# Substitutions in a minibinder against YtrA

The target is the HTH-type transcriptional repressor YtrA from Planctomycetaceae.

Target sequence: MFFQIESGSGVPIFEQICRQVKYAIAQGSFKPGDLLPSVRELAGTLAVNANTIARSYRELQREGIVISVRGTGMEITKEAKTICVKERKRLAQENLTSVLAEAQASELSESEVRTWMDREIRRLWK

Starting binder: DDDDDIIIIFFFRKNEKGKTFFVAFRFDRDGNLLGLNVAALGGDESLREEVERLRRRLREKVERKGSKAIFRELRRKARLSR

Here is the predicted structure of the unmutated complex.
Amino acid sequence: MFFQIESGSGVPIFEQICRQVKYAIAQGSFKPGDLLPSVRELAGTLAVNANTIARSYRELQREGIVISVRGTGMEITKEAKTICVKERKRLAQENLTSVLAEAQASELSESEVRTWMDREIRRLWK
Amino acid sequence: DDDDDIIIIFFFRKNEKGKTFFVAFRFDRDGNLLGLNVAALGGDESLREEVERLRRRLREKVERKGSKAIFRELRRKARLSR
């Protein structure tokens, strides 16, 4: 599982970290009870400001994805996968809606869109 | 830090005993390597030698293949470039 963070992308680094952690949980790369690297460990390894990592972890905790474990760090909650999978599905649905709206506005016919979508679905769900 | 367009590619790797390591490559936008870090999850000192062996192996791979080739390979694996 490979993650990418880009400081010039226009998305704050703390938000990119949150997205990557949520994605990893949704895919099963992190499990309930797993510990995230400490703020210090992750900041040091990524060479990113510790406050940025701390903000990312605070946001994940507020969403119920991690909890603070006394003297140890941040632990993935039992609810984390359900939350992250639900959010990922919602985002995928929103993206599909946006793409379809753009296609309609771009003079693609309904039959053209249906044909393209069917091809892509067959390619991805083989 | 006054870096423009830093790209960080990182991943987690388990050994055969289930211990987790994380690896981070830092590049500029042109694919020049700015840094390579390896750590064991939780700072487990018993894994210190394995961390150093992995770091050395990765440095040797970068020296052998070149920073830009590694950059392209890692970006392809990350699939974060749209």
């Amino acid at each position: 599982m490979f993650f990418q963070i880009e400081s010039g992308s226009g998305v704050p680094i703390f938000e990119q970290i949150c997205r990557q952690v949520k994605y990893a949980i949704a895919q099963g790369s992190f499990k309930p009870g797993d510990l995230l690297p400490s703020v210090r460990e992750l900041a040091g390894t990524l060479a990113v400001n510790a406050n940025t990592i701390a903000r990312s972890y605070r946001e994940l905790q507020r969403e119920g994805i991690v909890i603070s474990v006394r003297g140890t760090g941040m632990e993935i909650t039992k609810e984390a996968k359900t939350i992250c999978v639900k959010e990922r599905k919602r985002l995928a649905q929103e993206n599909l809606t946006s793409v379809l709206a753009e296609a309609q506005a771009s003079e693609l016919s309904e039959s053209e869109v249906r044909t393209w979508m069917d091809r892509e679905i067959r390619r991805l769900w083989k | 830090d006054d870096d423009d367009d830093i790209i960080i590619i990182f991943f987690f790797r388990k050994n055969e005993k289930g211990k987790t390591f994380f690896v981070a490559f830092r590049f500029d936008r042109d694919g020049n390597l700015l840094g390579l870090n390896v750590a064991a999850l939780g700072g487990d000192e018993s894994l210190r030698e394995e961390v150093e062996r992995l770091r050395r192996r990765l440095r040797e791979k970068v020296e052998r293949k070149g920073s830009k080739a590694i950059f392209r390979e890692l970006r392809r694996k990350a699939r974060l470039s749209r």

All structures and binding effects described here come from computation, not from experiment.

## Trial 1: F10N

F10N scores far below the starting design, which remains the incumbent. In the binder's first strand, F10 pairs its backbone with target F3 and rests its ring against target F3, I5 and L46. With asparagine, the complex cannot be modelled reliably. A small polar amide is probably a poor replacement for a ring in this hydrophobic cluster.

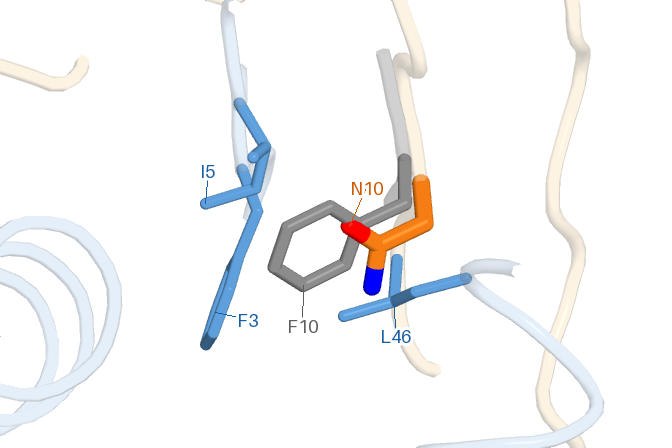
Binder F10N beside target F3, I5 and L46, with the old side chain in gray, the new one in orange and target residues in blue. The close-ups each come from a single predicted structure, whose polar contacts are dashed; the text counts only contacts that most of the models share.

## Trial 2: D3F

D3F scores level with the incumbent and is dropped. Neither aspartate nor phenylalanine at this position in the binder's N-terminal loop holds a lasting contact with the target.

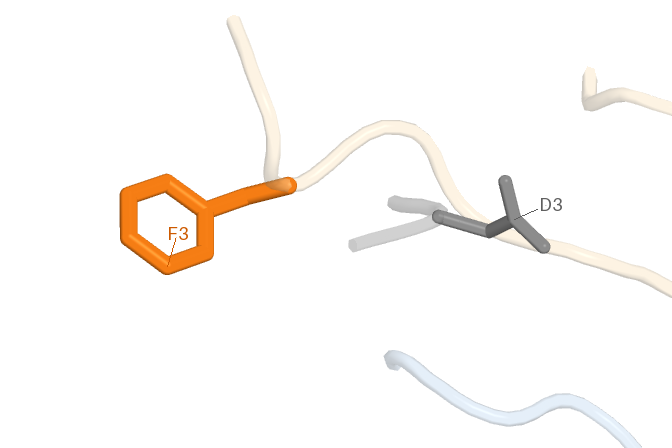
D3F, with the old binder overlaid on the new pose and no target residue near enough to draw.

## Trial 3: A78Q

A78Q is computed to be unfavorable and is not kept. A78, in the binder's second helix, lies against target F2. Glutamine retains that contact and also reaches target Q4, so the extra contact brings no benefit. A longer polar side chain may fit less well beside the aromatic ring.

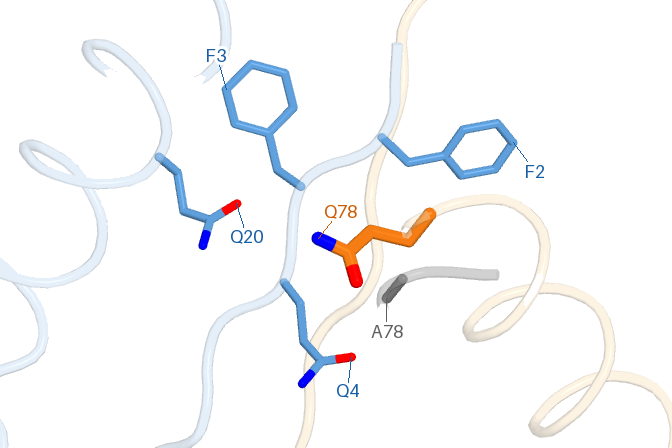
A78Q with target F2, F3, Q4 and Q20.

## Trial 4: L80F

L80F leaves the prediction about where it was, and the incumbent stays. L80, also in the second helix, has no stable partner on the target. Phenylalanine reaches target Q4, and binder R75 now leans on that residue too, but these additions appear to count for little.

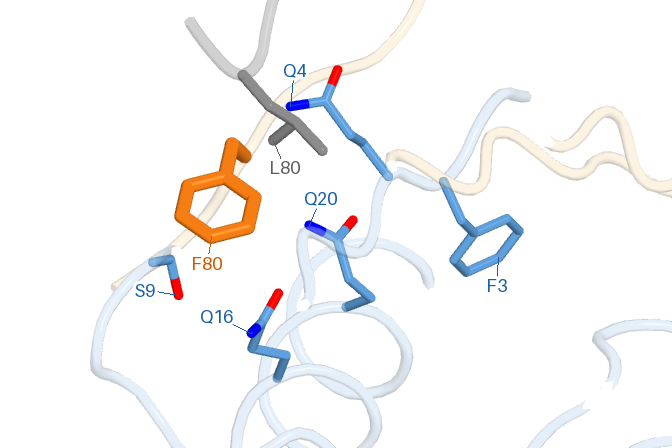
L80F with target F3, Q4, S9, Q16 and Q20.

## Trial 5: L80V

L80V is computed to be neutral and is set aside. Valine, like leucine, stays clear of the target, although the backbone of binder R82 gains a hydrogen bond to target Y23. Position 80 seems tolerant of both larger and smaller hydrophobic residues.

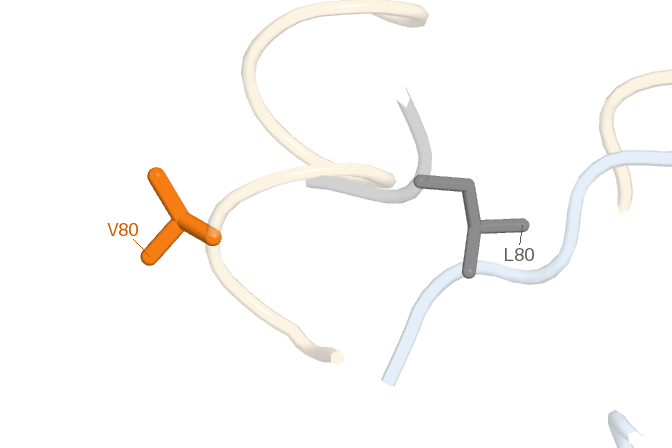
L80V, with the old binder overlaid on the new pose and no target residue within drawing range.

## Trial 6: I6V+F11Y

I6V+F11Y scores above the incumbent and replaces it. Binder position 6, just before the first strand, keeps its backbone hydrogen bonds to target S7. Within the strand, Y11 lies against target F2 as F11 did, preserving the aromatic pairing. The unchanged contacts do not explain the gain, and neither substitution can be credited alone.

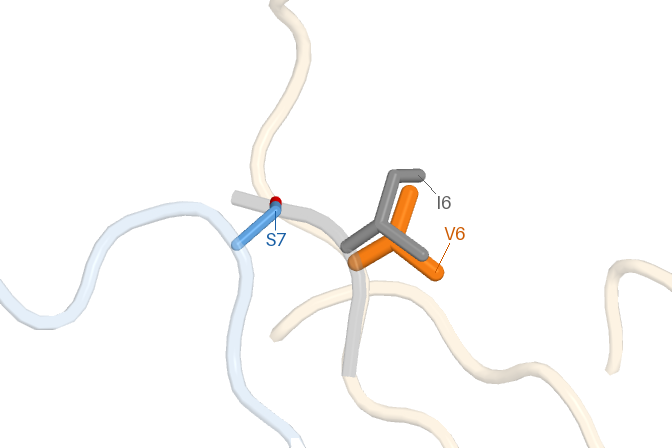
I6V beside target S7.

## Trial 7: A39R

A39R is expected neither to help nor to hurt, and is not adopted. A39, in the binder's third strand, only grazes target T45. Arginine extends to target E41, though without a salt bridge. Elsewhere, the backbone of binder R82 bonds to target Q27, while binder A24 loses touch with target L46.

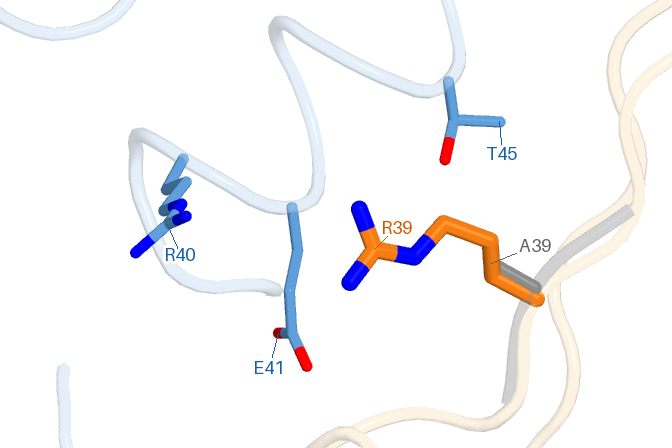
A39R with target R40, E41 and T45.

## Trial 8: R29Y

R29Y is computed to be favorable and joins I6V+F11Y in the incumbent. R29, in a binder loop, has no persistent target contact. Tyrosine forms hydrogen bonds to target E6 and the backbone of target G8, and the backbone of binder D5 gains one to target S7. The rigid ring plausibly holds its hydroxyl where it can secure the target's N-terminal segment.

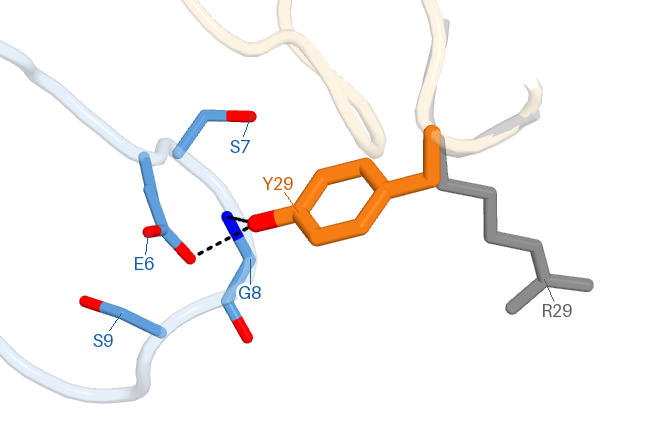
R29Y with target E6, S7, G8 and S9.

## Trial 9: Y11N+F12Y

Y11N+F12Y scores far below the incumbent and is discarded. In the binder's first strand, N11 still touches target F2, but without a ring. Y12 keeps target F3 and F30 but loses the contact F12 made with target P37. Binder D5 also loses its bond to target S7 and binder F22 its contact with target E41, while binder N37 gains a bond to the backbone of target G44.

Less aromatic surface at 11, or a hydroxyl in hydrophobic surroundings at 12, could account for the drop; the trial cannot separate them.

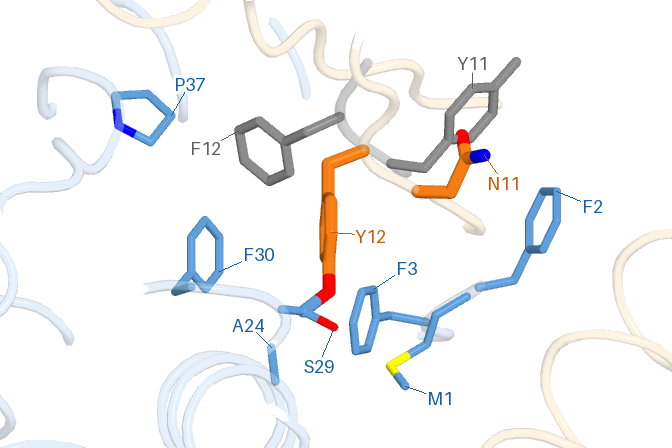
Y11N+F12Y with target M1, F2, F3, A24, S29, F30 and P37.

## Trial 10: L41E

L41E is expected to hurt badly, so leucine stays. From a binder loop, L41 rests against target P37. The new glutamate gives this up and merely brushes the target's own E41. Binder I8 also loses target L46, and binder F22 loses target E41 and L42. Trading a hydrophobic contact for an acid near another acid probably loosens this whole side of the interface.

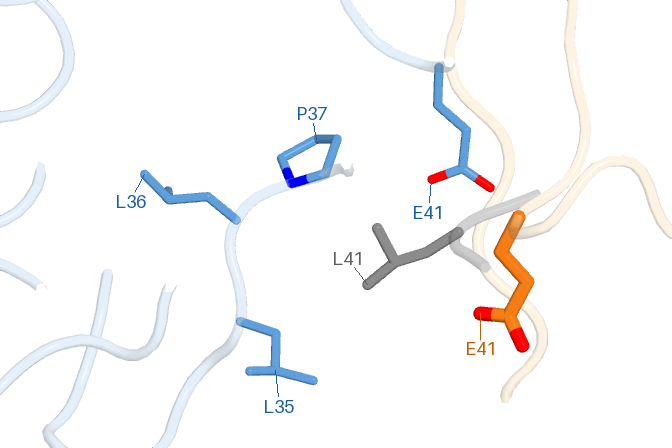
Binder L41E with target L35, L36, P37 and E41.

## Trial 11: F22L

F22L scores above the incumbent and is carried forward. In the binder's second strand, F22 touches target P37, E41, L42 and T45; leucine keeps only L42 and T45. Meanwhile, binder L41 gains contact with target E41, binder R26 bonds to the backbone of target L46, and binder D5 loses its bond to target S7. The smaller side chain may let the sheet settle more comfortably against the target helix.

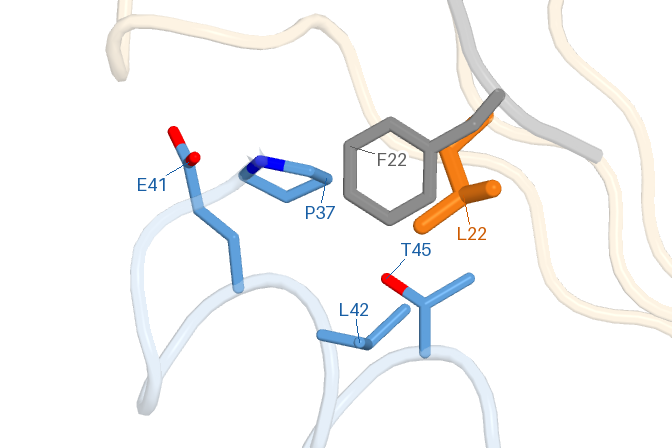
F22L with target P37, E41, L42 and T45.

## Trial 12: A39R+R82Q

A39R+R82Q scores about even with the incumbent and is not retained. R39 meets target E41 and forms a hydrogen bond to target T45. At the binder's C-terminus, Q82 keeps the contact R82 has with target Y23, adding a hydrogen bond to target Q20 and a backbone bond to target Q27. Such peripheral bonds may do little more than replace bonds to water.

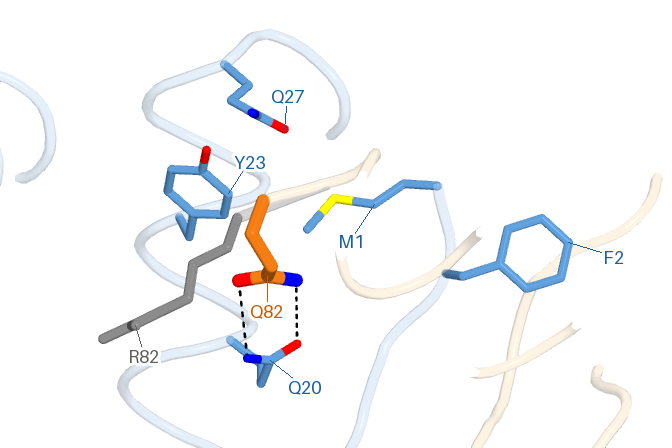
R82Q with target M1, F2, Q20, Y23 and Q27.

## Trial 13: A39R+G42N

A39R+G42N makes no clear computed difference, and the incumbent holds. R39 again engages target E41 and T45. Binder loop position 42 bonds to target E41 through its backbone, which asparagine can do just as glycine does.

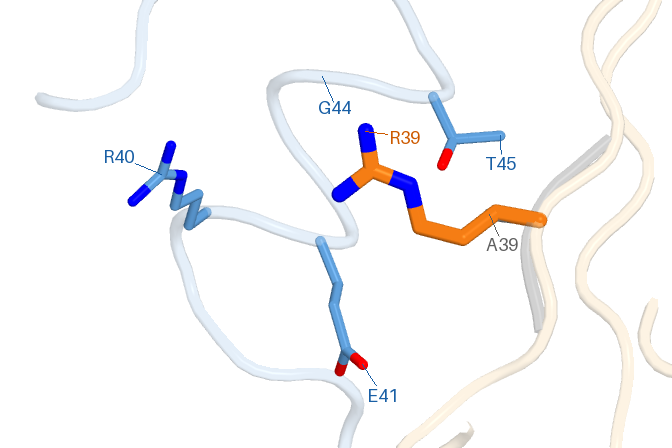
A39R with target R40, E41, G44 and T45.

## Trial 14: D5N

D5N is computed to be neutral and is left out. In the binder's N-terminal loop, D5 lies against target G8, whereas N5 makes a backbone hydrogen bond to target S7. The negative charge appears dispensable.

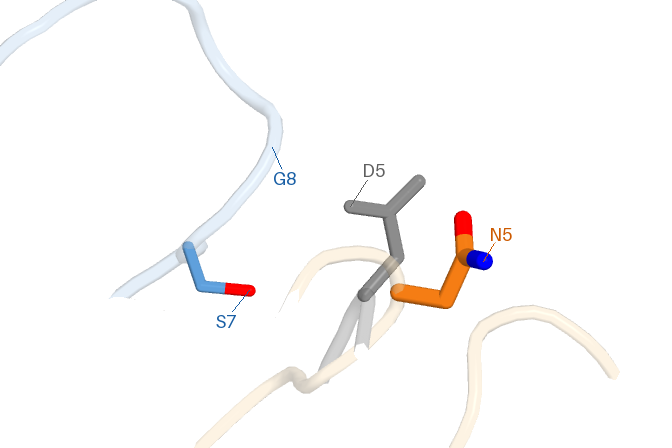
D5N beside target S7 and G8.

## Trial 15: A39R

A39R, now tried alone with F22L in place, scores on a par with the incumbent and is again passed over. Arginine exchanges alanine's slight touch on target T45 for contact with target E41. Bringing opposite charges together is evidently not enough here.

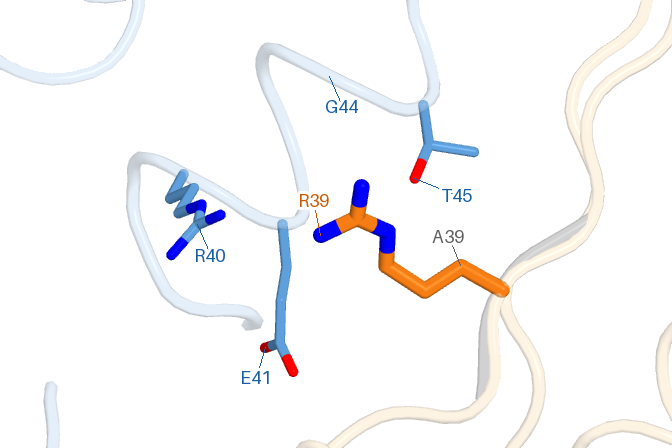
The A39R substitution near target R40, E41, G44 and T45.

## Trial 16: D4A

D4A is expected to have little effect and is dropped. Both residues only skim target S7, suggesting that this side chain in the binder's N-terminal loop contributes little.

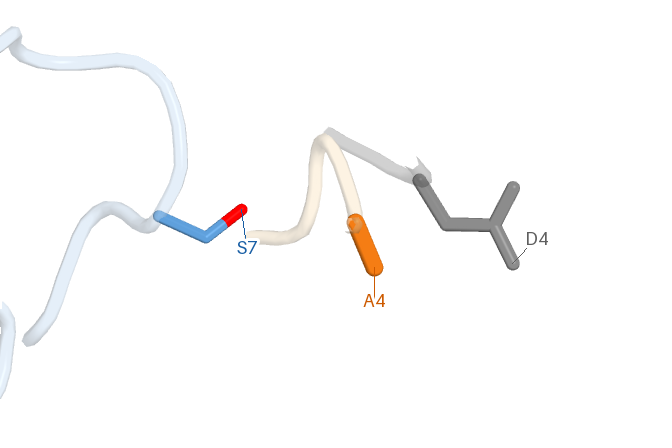
D4A beside target S7.

## Trial 17: R82Q

R82Q alone scores much like the incumbent, which stays. The binder's last residue trades contact with target Y23 for a hydrogen bond to target Q20 and a backbone bond to target R88, while binder I9 loses target Q4. The partners of Q82 partly differ from those in trial 12, as might be expected of a mobile chain end.

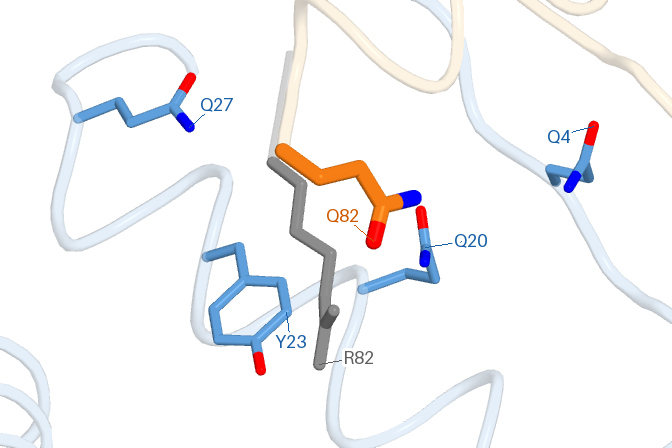
R82Q with target Q4, Q20, Y23 and Q27.

## Trial 18: A39R+K61E

A39R+K61E is computed to be neither favorable nor unfavorable and is not kept. R39 once more contacts target E41 and bonds to target T45. The charge reversal at 61 falls in the binder's first helix, where neither side chain engages the target.

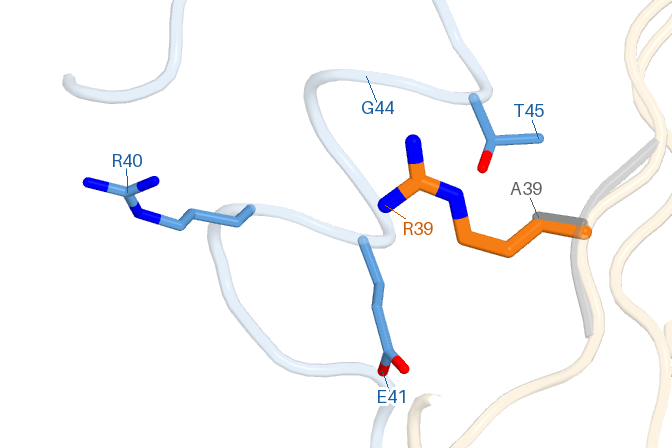
A39R alongside target R40, E41, G44 and T45.

## Trial 19: D5N+E16K

D5N+E16K scores level with the incumbent and is set aside. N5 again swaps contact with target G8 for a backbone bond to target S7, and binder loop position 16 stays off the target with either charge. Binder R26 loses its bond to the backbone of target L46 at no evident cost, so that bond is unlikely to be the whole explanation for the gain from F22L.

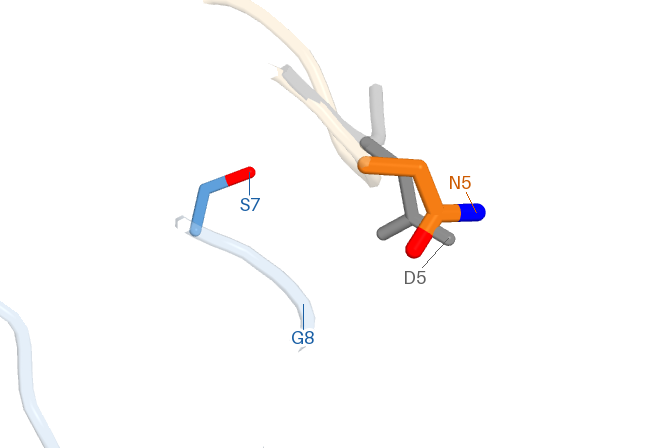
D5N with target S7 and G8.

## The final design

The best design carries I6V+F11Y+F22L+R29Y. It scores far above the starting binder, and its interface is predicted with confidence.

Final binder: DDDDDVIIIFYFRKNEKGKTFLVAFRFDYDGNLLGLNVAALGGDESLREEVERLRRRLREKVERKGSKAIFRELRRKARLSR

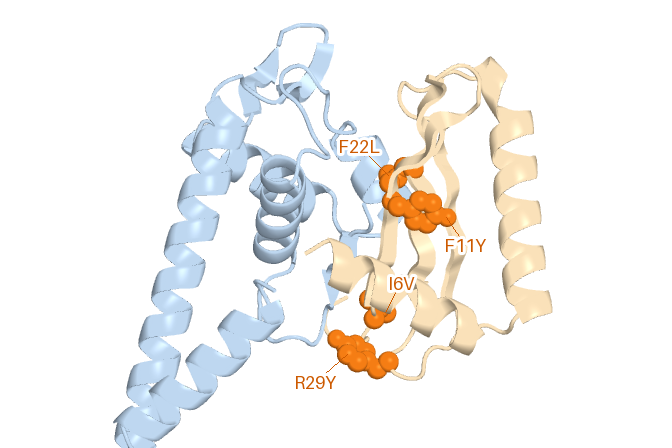
The whole final complex, with the target in pale blue, the binder in pale orange and side chains that differ from the start as orange spheres.

## What the target wants from a binder

The predictions favor a strand that pairs with the target's N-terminal segment, with the backbones of binder positions 6, 8 and 10 bonding to target S7, I5 and F3. Phenylalanine at binder position 10 covers target F3, I5 and L46. Aromatic residues at 11 and 12 face target F2 and the F3, F30 and P37 patch, respectively. The binder's second helix also meets target F2, where alanine at 78 is preferred to glutamine.

Toward the target helix bearing L42 and T45, the predictions favor leucine over phenylalanine at binder position 22, with hydrophobic L41 against target P37. At binder position 29, they favor a tyrosine that can bond to target E6 and G8.

The changes predicted to be most harmful, and so best avoided, are a small polar residue at binder position 10, an acid at 41, and Y11N+F12Y together. The substitutions tried in the binder's terminal loops and at 39 and 80 make little computed difference, even when they add contacts.